# Fitting a minibinder to aspartate-semialdehyde dehydrogenase

How does a small helical protein hold on to a surface of strands and loops, where greasy side chains lie among charges and exposed backbone? It has to cover the nonpolar patches while finding partners for the polar groups it takes away from water. That is the problem posed by this site on aspartate-semialdehyde dehydrogenase from Sphingomonadales. Every structure and outcome here comes from computational prediction, with nothing measured.

The target sequence is: MTIRAVILLAAALSASACGQGKPGNNDGTSAGSAPAAAATPHGGYTLSGVGIEPGLRFGMALEKARSAADKAFGPSSGQSRNEECGAGPMEFVAYQGLQLAFQDGKFVGWSLGGRTPPLRTAGGLAIGTARDELGDLTIDEESSLGPEFSIGEVGGVLGEDDRVTALWAGLACQFR

The 70-residue starting binder is: MLEAELRKKAAENSNFFFILLNADFSPEMREKLLERSKRKFEEELKKKGKPSPEGRQQFYAAAYFFYFGD

Backbone model:
């Protein structure tokens, strides 16, 4: 009992980084605990039907688009390939809630499914936008993707709270 | 089929799987998405005599998400 109690007390003391009485305990936490998403550069980038402005236009070479996206959004969080898309083979590279699509070595599409990076269109369309903020839309309630809409060349779906839960533009590997 | 195997098949359609992973759908909506994906897959089979790869992949993604999604 005493040996385990001493070990537990020592571990509890080492976890005392939450103390308010210590001057410096708050200096290390803001960078490590929440900011991974907030450290993603998001100022000055805008979703559009032709890419992500500035510097990420559909048709640009994959390596240049990867380099630009790495600088804009930080290191990629995943990649995959689908050989069987109806438009032909495609590759995908994810940056947290953003996914870039590539075909024949070119940037051809994007999808956004999360709030990080915090992107929007020029008109203000973003994840979490309420249906009432979108104006008068025709919603395809029967789409296998969910309640689907489009605004210009940008497609999207509503979640159950009548708020935008995903957006996309360009080529996609989707079944309708 | 094992969960890991179904997840691998579901992830073949990266677009739809990506949407499902990030969207906040209730269990009721997940079931609707599965039934619609199944219906579209069956309609394609009836109309063309065979399923498309996209239809199959989307059906697997909807199934994975319905049975094993958070």
């Amino acid at each position: 009992m005493t040996i385990r109690a001493v070990i537990l007390l020592a571990a509890a003391l080492s976890a005392s980084a939450c103390g308010q009485g210590k001057p410096g305990n708050n200096d290390g936490t803001s960078a490590g605990s929440a900011p991974a998403a907030a450290a993603t550069p998001h100022g000055g980038y805008t979703l559009s039907g032709v890419g992500i402005e500035p510097g990420l236009r559909f048709g640009m070479a994959l390596e240049k688009a990867r380099s630009a996206a790495d600088k804009a959004f930080g290191p990629s969080s995943g990649q995959s390939r689908n050989e069987e898309c109806g438009a032909g083979p495609m590759e995908f590279v994810a940056y947290q809630g953003l996914q870039l699509a590539f075909q024949d070595g070119k940037f051809v599409g994007w999808s956004l499914g999360g709030r990080t990076p915090p992107l929007r269109t020029a008109g203000g369309l973003a994840i979490g936008t309420a249906r009432d903020e979108l104006g008068d839309l025709t919603i395809d309630e029967e789409s296998s993707l969910g309640p689907e809409f489009s605004i210009g060349e940008v497609g999207g779906v509503l979640g159950e709270d009548d708020r935008v839960t995903a957006l996309w533009a360009g080529l996609a590997c989707q079944f309708r | 089929m094992l969960e890991a195997e179904l997840r691998k098949k579901a992830a073949e359609n990266s677009n739809f799987f990506f949407i499902l992973l990030n969207a906040d759908f209730s269990p009721e909506m997940r079931e609707k998405l599965l039934e619609r994906s199944k219906r579209k897959f069956e309609e394609e089979l009836k109309k063309k005599g065979k399923p498309s790869p996209e239809g199959r992949q989307q059906f697997y993604a909807a199934a994975y998400f319905f049975y094993f999604g958070d």

Each trial alters the best design so far and is compared with it.

## Helices 3 and 4

What does R36H do in the binder's helix 3? It is predicted to strengthen binding, and it is carried forward. Arg36 forms a salt bridge with the target's Glu142, hydrogen-bonds to the Glu141 backbone and rests against Ser144. His36 simply lies against Glu142, and binder contacts elsewhere rearrange. The contacts do not explain the gain, though the salt bridge appears dispensable.

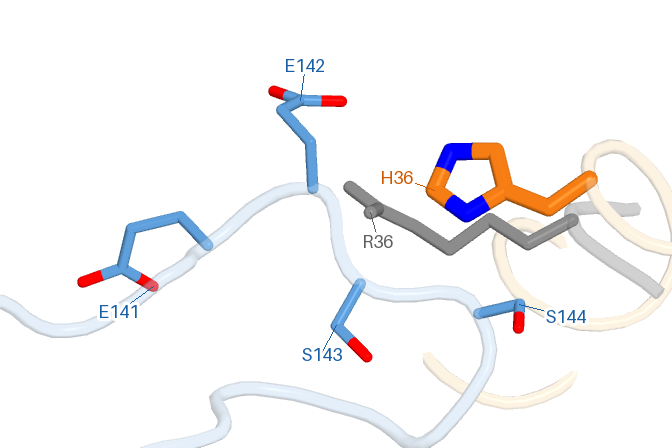
R36H near the target's Glu141, Glu142 and Ser144, with the old side chain gray, the new one orange and target residues blue. Each close-up shows one of several predicted models, with close polar atoms joined by dashes; the description keeps to bonds found in a majority of the models.

What about K40E in helix 3 together with R56M in helix 4? The modelled interaction gets weaker, and the binder has no reliable placement. Lys40 had leaned on the target's Phe175, while Arg56 had paired with its Glu84. Methionine cannot make that salt bridge, but either change could be responsible.

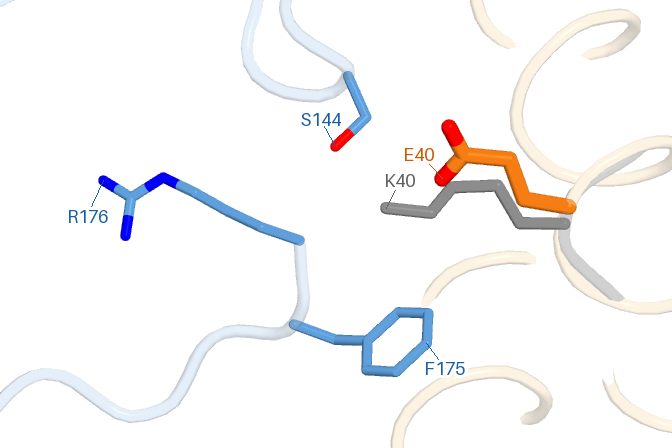
K40E, overlaid on the earlier pose, near the target's Ser144, Phe175 and Arg176.

How does E54N fare in helix 4? It brings a large predicted loss. The binder's Glu54 sits against the target's Gly86 and Phe175. With the shorter, neutral asparagine, the complex is too uncertain to show what goes amiss.

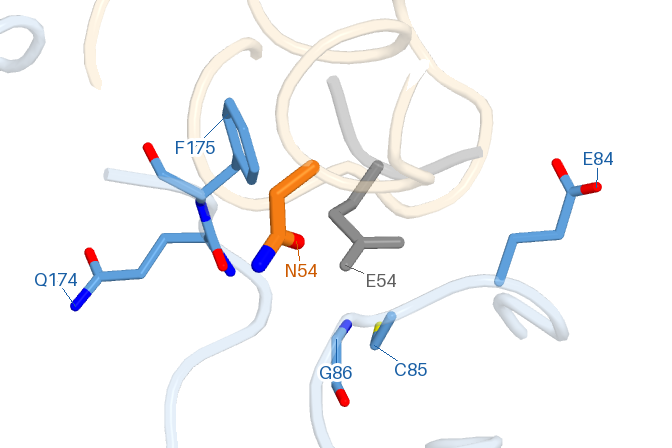
E54N, overlaid on the earlier pose, near the target's Gly86, Gln174 and Phe175.

## Helix 2 and the stretches on either side

What follows from N13K, in the loop before helix 2? The variant is predicted to bind worse. The binder's Asn13 hydrogen-bonds to the target's Ser80, Asn82 and Arg81 backbone, and touches Phe92. Lys13 only rests on Ser80 and bonds to Asn82 through its own backbone. A compact amide can both donate and accept hydrogen bonds, which probably suits this polar strand better than a long side chain that only donates.

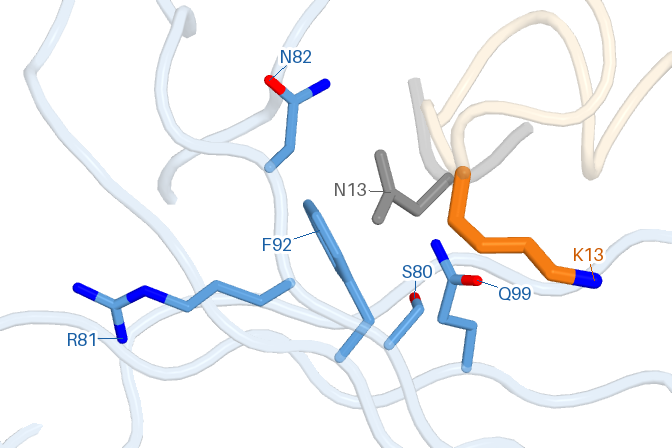
N13K beside the target's Ser80, Arg81, Asn82 and Phe92.

And F25R, in the loop after helix 2? Predicted affinity decreases sharply, and no dependable pose emerges. The binder's Phe25 only grazes the target from Val157 to Glu160, so the size of the loss is surprising. The ring may shield nonpolar surface or support its own loop in a way that charged arginine cannot.

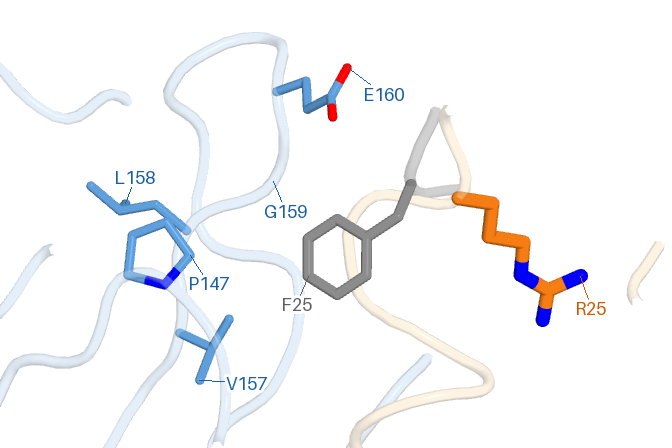
F25R, overlaid on the earlier pose, near the target's Val157 through Glu160.

What happens when helix 3 takes both M29R and S37F? Predicted binding is about the same, so neither is kept. Met29 touches the target's Pro147, whereas Arg29 lies along Leu145 and Gly146 and forms a salt bridge with Glu160. Phe37 reaches the target's Arg176, where serine had no lasting partner. The binder also shifts, losing contacts from Phe16 to the target's Leu145 and from Lys40 and Glu54 to its Phe175. Gains and losses may cancel.

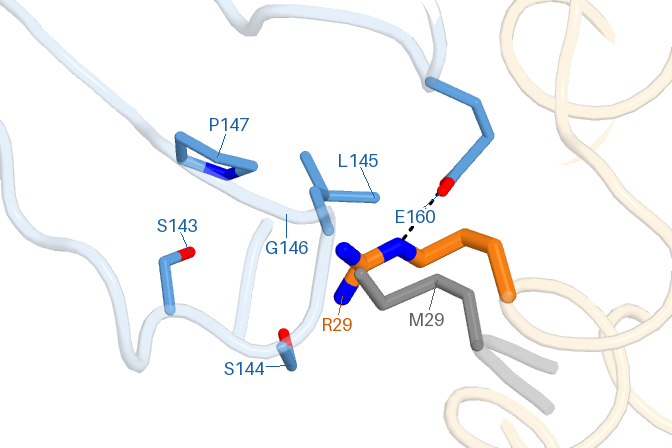
M29R near the target's Leu145, Gly146, Pro147 and Glu160.

How does the loop after helix 2 respond to S26Y? The change is predicted to weaken binding greatly. The binder's Ser26 hydrogen-bonds to the target's Glu160 through both backbone and side chain, and the variant has no trustworthy pose. Tyrosine also carries a hydroxyl, but on a bulky ring that probably holds it too far out for the same arrangement.

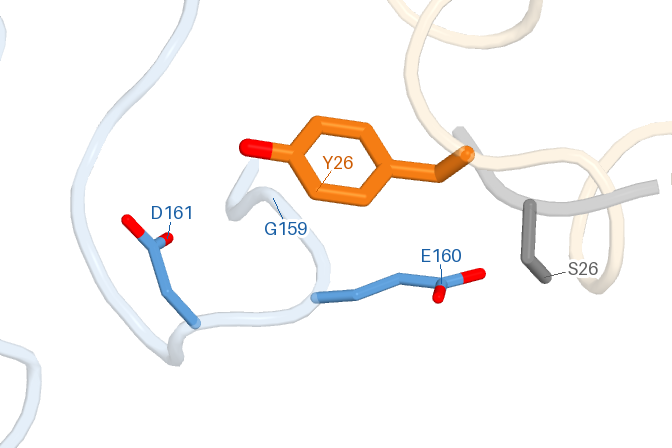
S26Y, overlaid on the earlier pose, near the target's Gly159, Glu160 and Asp161.

What does N13Y do before helix 2? It gives a predicted loss, leaving the binder's placement uncertain. Tyrosine removes the amide that bonds to the target's strand from Ser80 to Asn82. Taken with the lysine result, this suggests a spot suited to a small polar side chain.

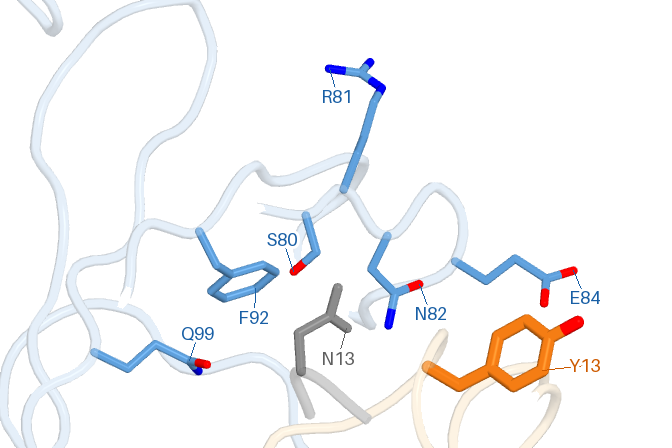
N13Y, overlaid on the earlier pose, near the target's Ser80, Asn82, Phe92 and Gln99.

What about A11H in the same loop? Predicted affinity hardly moves, and the change is set aside. The binder's Ala11 just brushes the target's Asn82, and histidine finds no steady partner. A few contacts appear elsewhere, including binder Leu33 against target Leu145, without a net benefit.

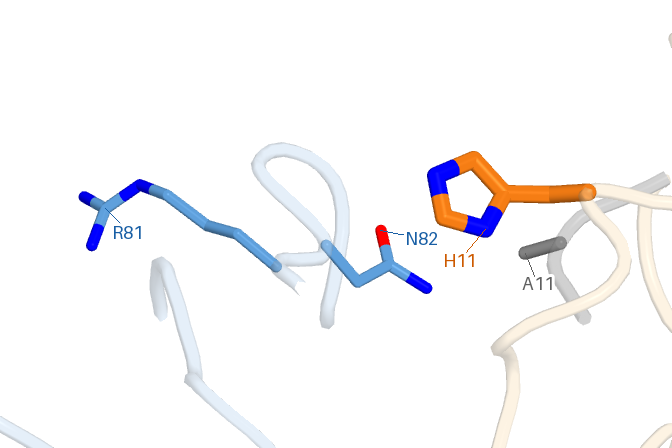
A11H near the target's Arg81 and Asn82.

How does F18R fare within helix 2? The modelled interaction gets much weaker, with no credible pose. The binder's Phe18 lies across the target's Gln99, Ser111, Leu112 and Gly113. Small residues such as serine and glycine can leave a shallow surface for a flat ring, and arginine probably covers it poorly while adding a charge that is costly to bury.

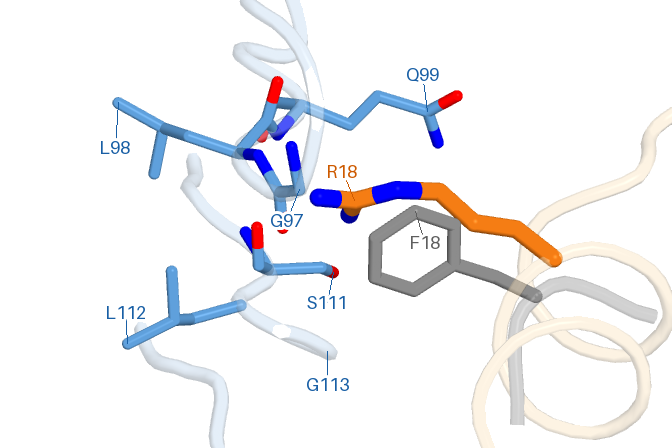
F18R, overlaid on the earlier pose, near the target's Gln99, Ser111, Leu112 and Gly113.

## Helices 3 and 4 and the connecting loops

What if M29R is paired with F65A in helix 4? This design is predicted to bind better, and both changes are carried forward. Where Met29 touched the target's Pro147, Arg29 forms a salt bridge with Glu160 and hydrogen-bonds to the backbone of Leu145, Leu158 and Gly159. Its guanidinium group is well suited to a carboxylate and backbone oxygens. Binder position 65 has no steady target contact before or after, but the pose shifts and neither change is tested alone, so the credit cannot be divided.

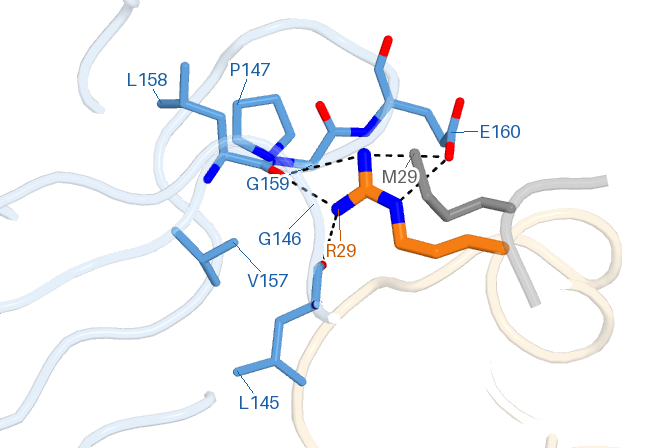
M29R among the target's Leu145, Leu158, Gly159 and Glu160.

What comes of E54N combined with P51A, in the loop before helix 4? Predicted affinity decreases. Binder position 51 stays clear of the target. Asn54 trades glutamate's packing on the target's Phe175 for contact with Gln174 and a hydrogen bond to the Phe175 backbone. Meanwhile, the binder's Asn13 and Asn15 lose contacts with the target's Cys173, and Asn15 loses its bond to Gln99. The result echoes the earlier E54N trial, although P51A may contribute.

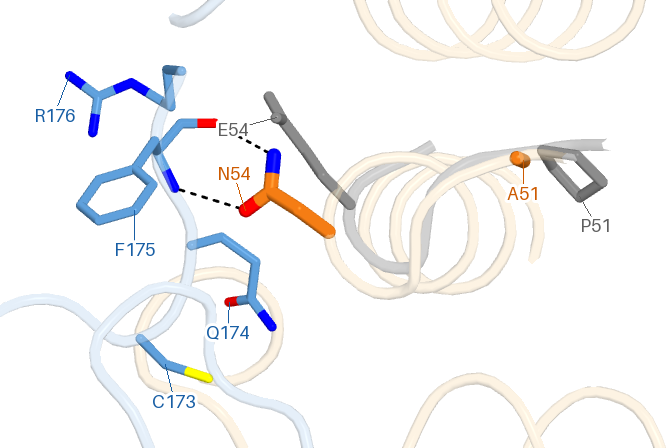
E54N and P51A, with the target's Cys173, Gln174, Phe175 and Arg176.

What does A10P do in the loop before helix 2? The modelled interaction gets stronger, and the change stays. Neither residue makes steady contact with the target. Nearby, however, the binder's Asn13 gives up a bond to the target's Cys173 backbone and gains hydrogen bonds to Ser80, Asn82 and Gln99. The binder's Glu12 loses its bond to Asn82 but also its unfavorable closeness to the target's Glu84, a like charge. Proline restricts the backbone, so it may help by reshaping this loop.

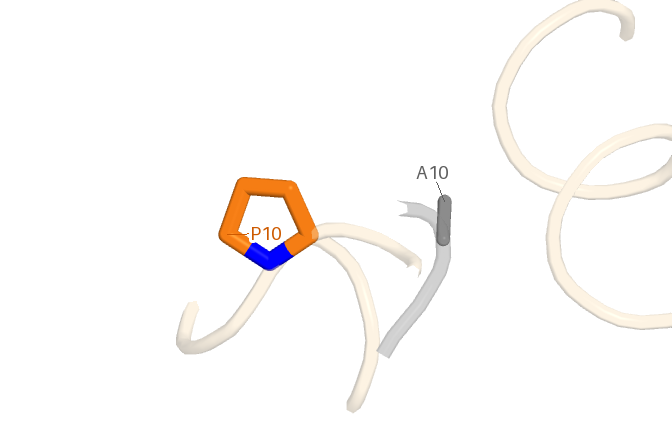
A10P, with the earlier binder overlaid on the new pose and no target residue close enough to draw.

How does S37F behave by itself in helix 3? It yields a predicted gain and is retained. Ser37 has no lasting target contact, while Phe37 settles against the target's Ser144, plausibly filling space that serine leaves open. The binder's Asn15 also gains a hydrogen bond to the target's Leu171 backbone. This ring met Arg176 in the earlier paired trial, so its role seems to depend on the surrounding design.

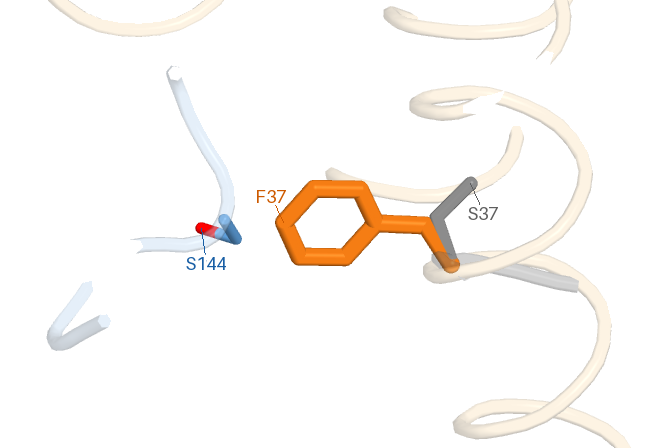
S37F beside the target's Ser144, with the earlier binder overlaid on the new pose.

## Around the three helices

What about K47E, late in helix 3? Predicted binding is essentially unchanged, and Lys47 stays. Neither side chain engages the target steadily, which probably explains why reversing the charge matters so little.

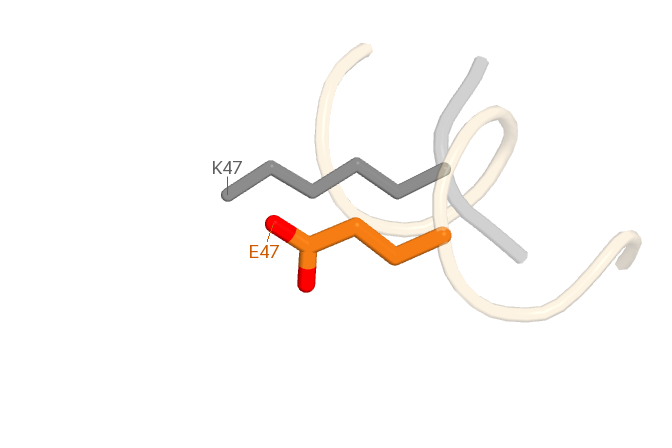
K47E, with no target residue close enough to draw.

And L21Q in helix 2? The outcome is again about even in the prediction, so Leu21 remains. The binder swaps a greasy side chain for a polar one, but neither has a persistent partner on the target.

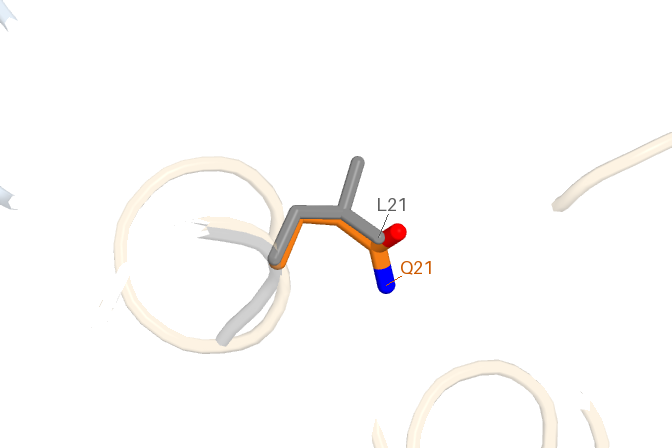
L21Q, with no target residue near enough to show.

What does F18L do in the same helix? It is predicted to bind far worse. The binder's Phe18 now spans the target's Gly97, Leu98, Gln99 and Ser111, while leucine keeps only Gln99 and Ser111. The binder's Ile19 and Phe25 also lose contact with the target's Ser111 and Val157, respectively. Since arginine fares badly here too, the ring's breadth and shape seem to matter beyond its being nonpolar.

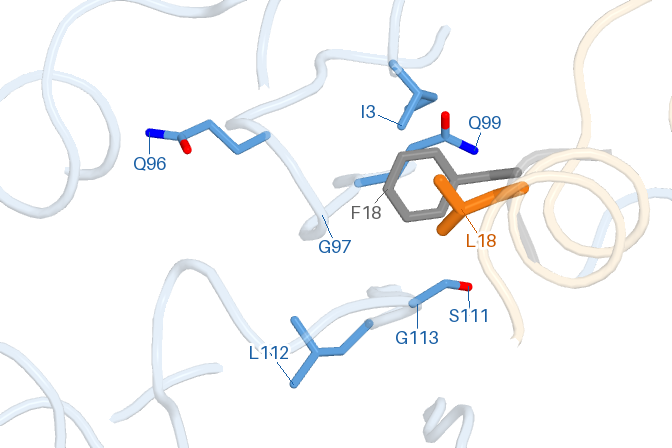
F18L near the target's Gly97, Gln99, Ser111 and Gly113.

How does helix 4 take E54A? Predicted affinity holds roughly level, and the change is not adopted. The binder's Glu54 touches the target's Gly86 and Gln174 and hydrogen-bonds to the Gly86 backbone, whereas alanine keeps only the Gln174 contact. The acid therefore looks dispensable in this design. The earlier losses may reflect something particular to asparagine, or the different designs it was tried in.

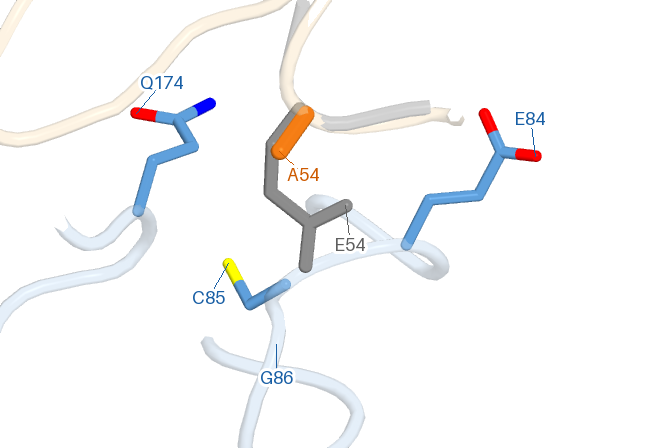
E54A near the target's Glu84, Gly86 and Gln174.

## The whole interface

The best design overall carries A10P, M29R, R36H, S37F and F65A. It is predicted to bind far better than the starting design, with a confidently modelled interface.

Its sequence is: MLEAELRKKPAENSNFFFILLNADFSPERREKLLEHFKRKFEEELKKKGKPSPEGRQQFYAAAYAFYFGD

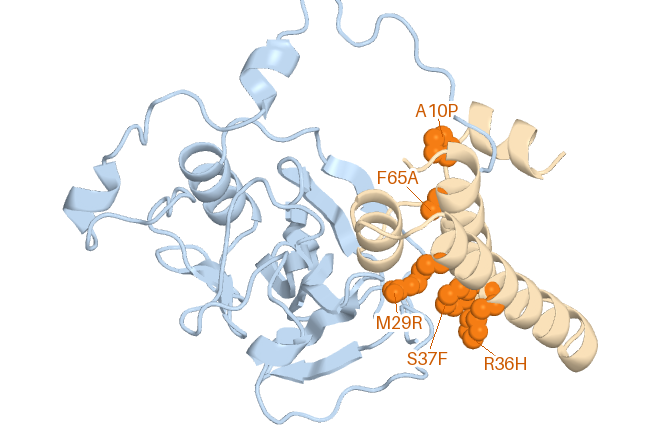
The final complex, with the target pale blue, the binder pale orange and side chains that differ from the start as orange spheres.

The predictions favor a broad aromatic ring at binder position 18, covering the target's Gly97 to Gln99 and Ser111. Beside it, binder Ile19 meets target Ala166 and Trp168, and binder Asn15 bonds to the target backbone at Leu171 and Cys173, though neither position is varied. Phenylalanine is also favored at binder position 25, against the target's Val157 and Thr165, and at 37, against its Ser144, where histidine at 36 also rests.

For the polar parts, the predictions favor compact hydrogen-bonding side chains: binder Asn13 by the target's Ser80 and Gln99, and binder Ser26 by its Glu160. Proline at binder position 10 appears to help arrange the Asn13 loop. The binder's Arg29 and Arg56 meet the target's Glu160 and Glu84, although neither is tested alone.

The changes to avoid, on these predictions, are arginine or leucine at binder position 18, arginine at 25, long or bulky residues at 13, tyrosine at 26 and asparagine at 54.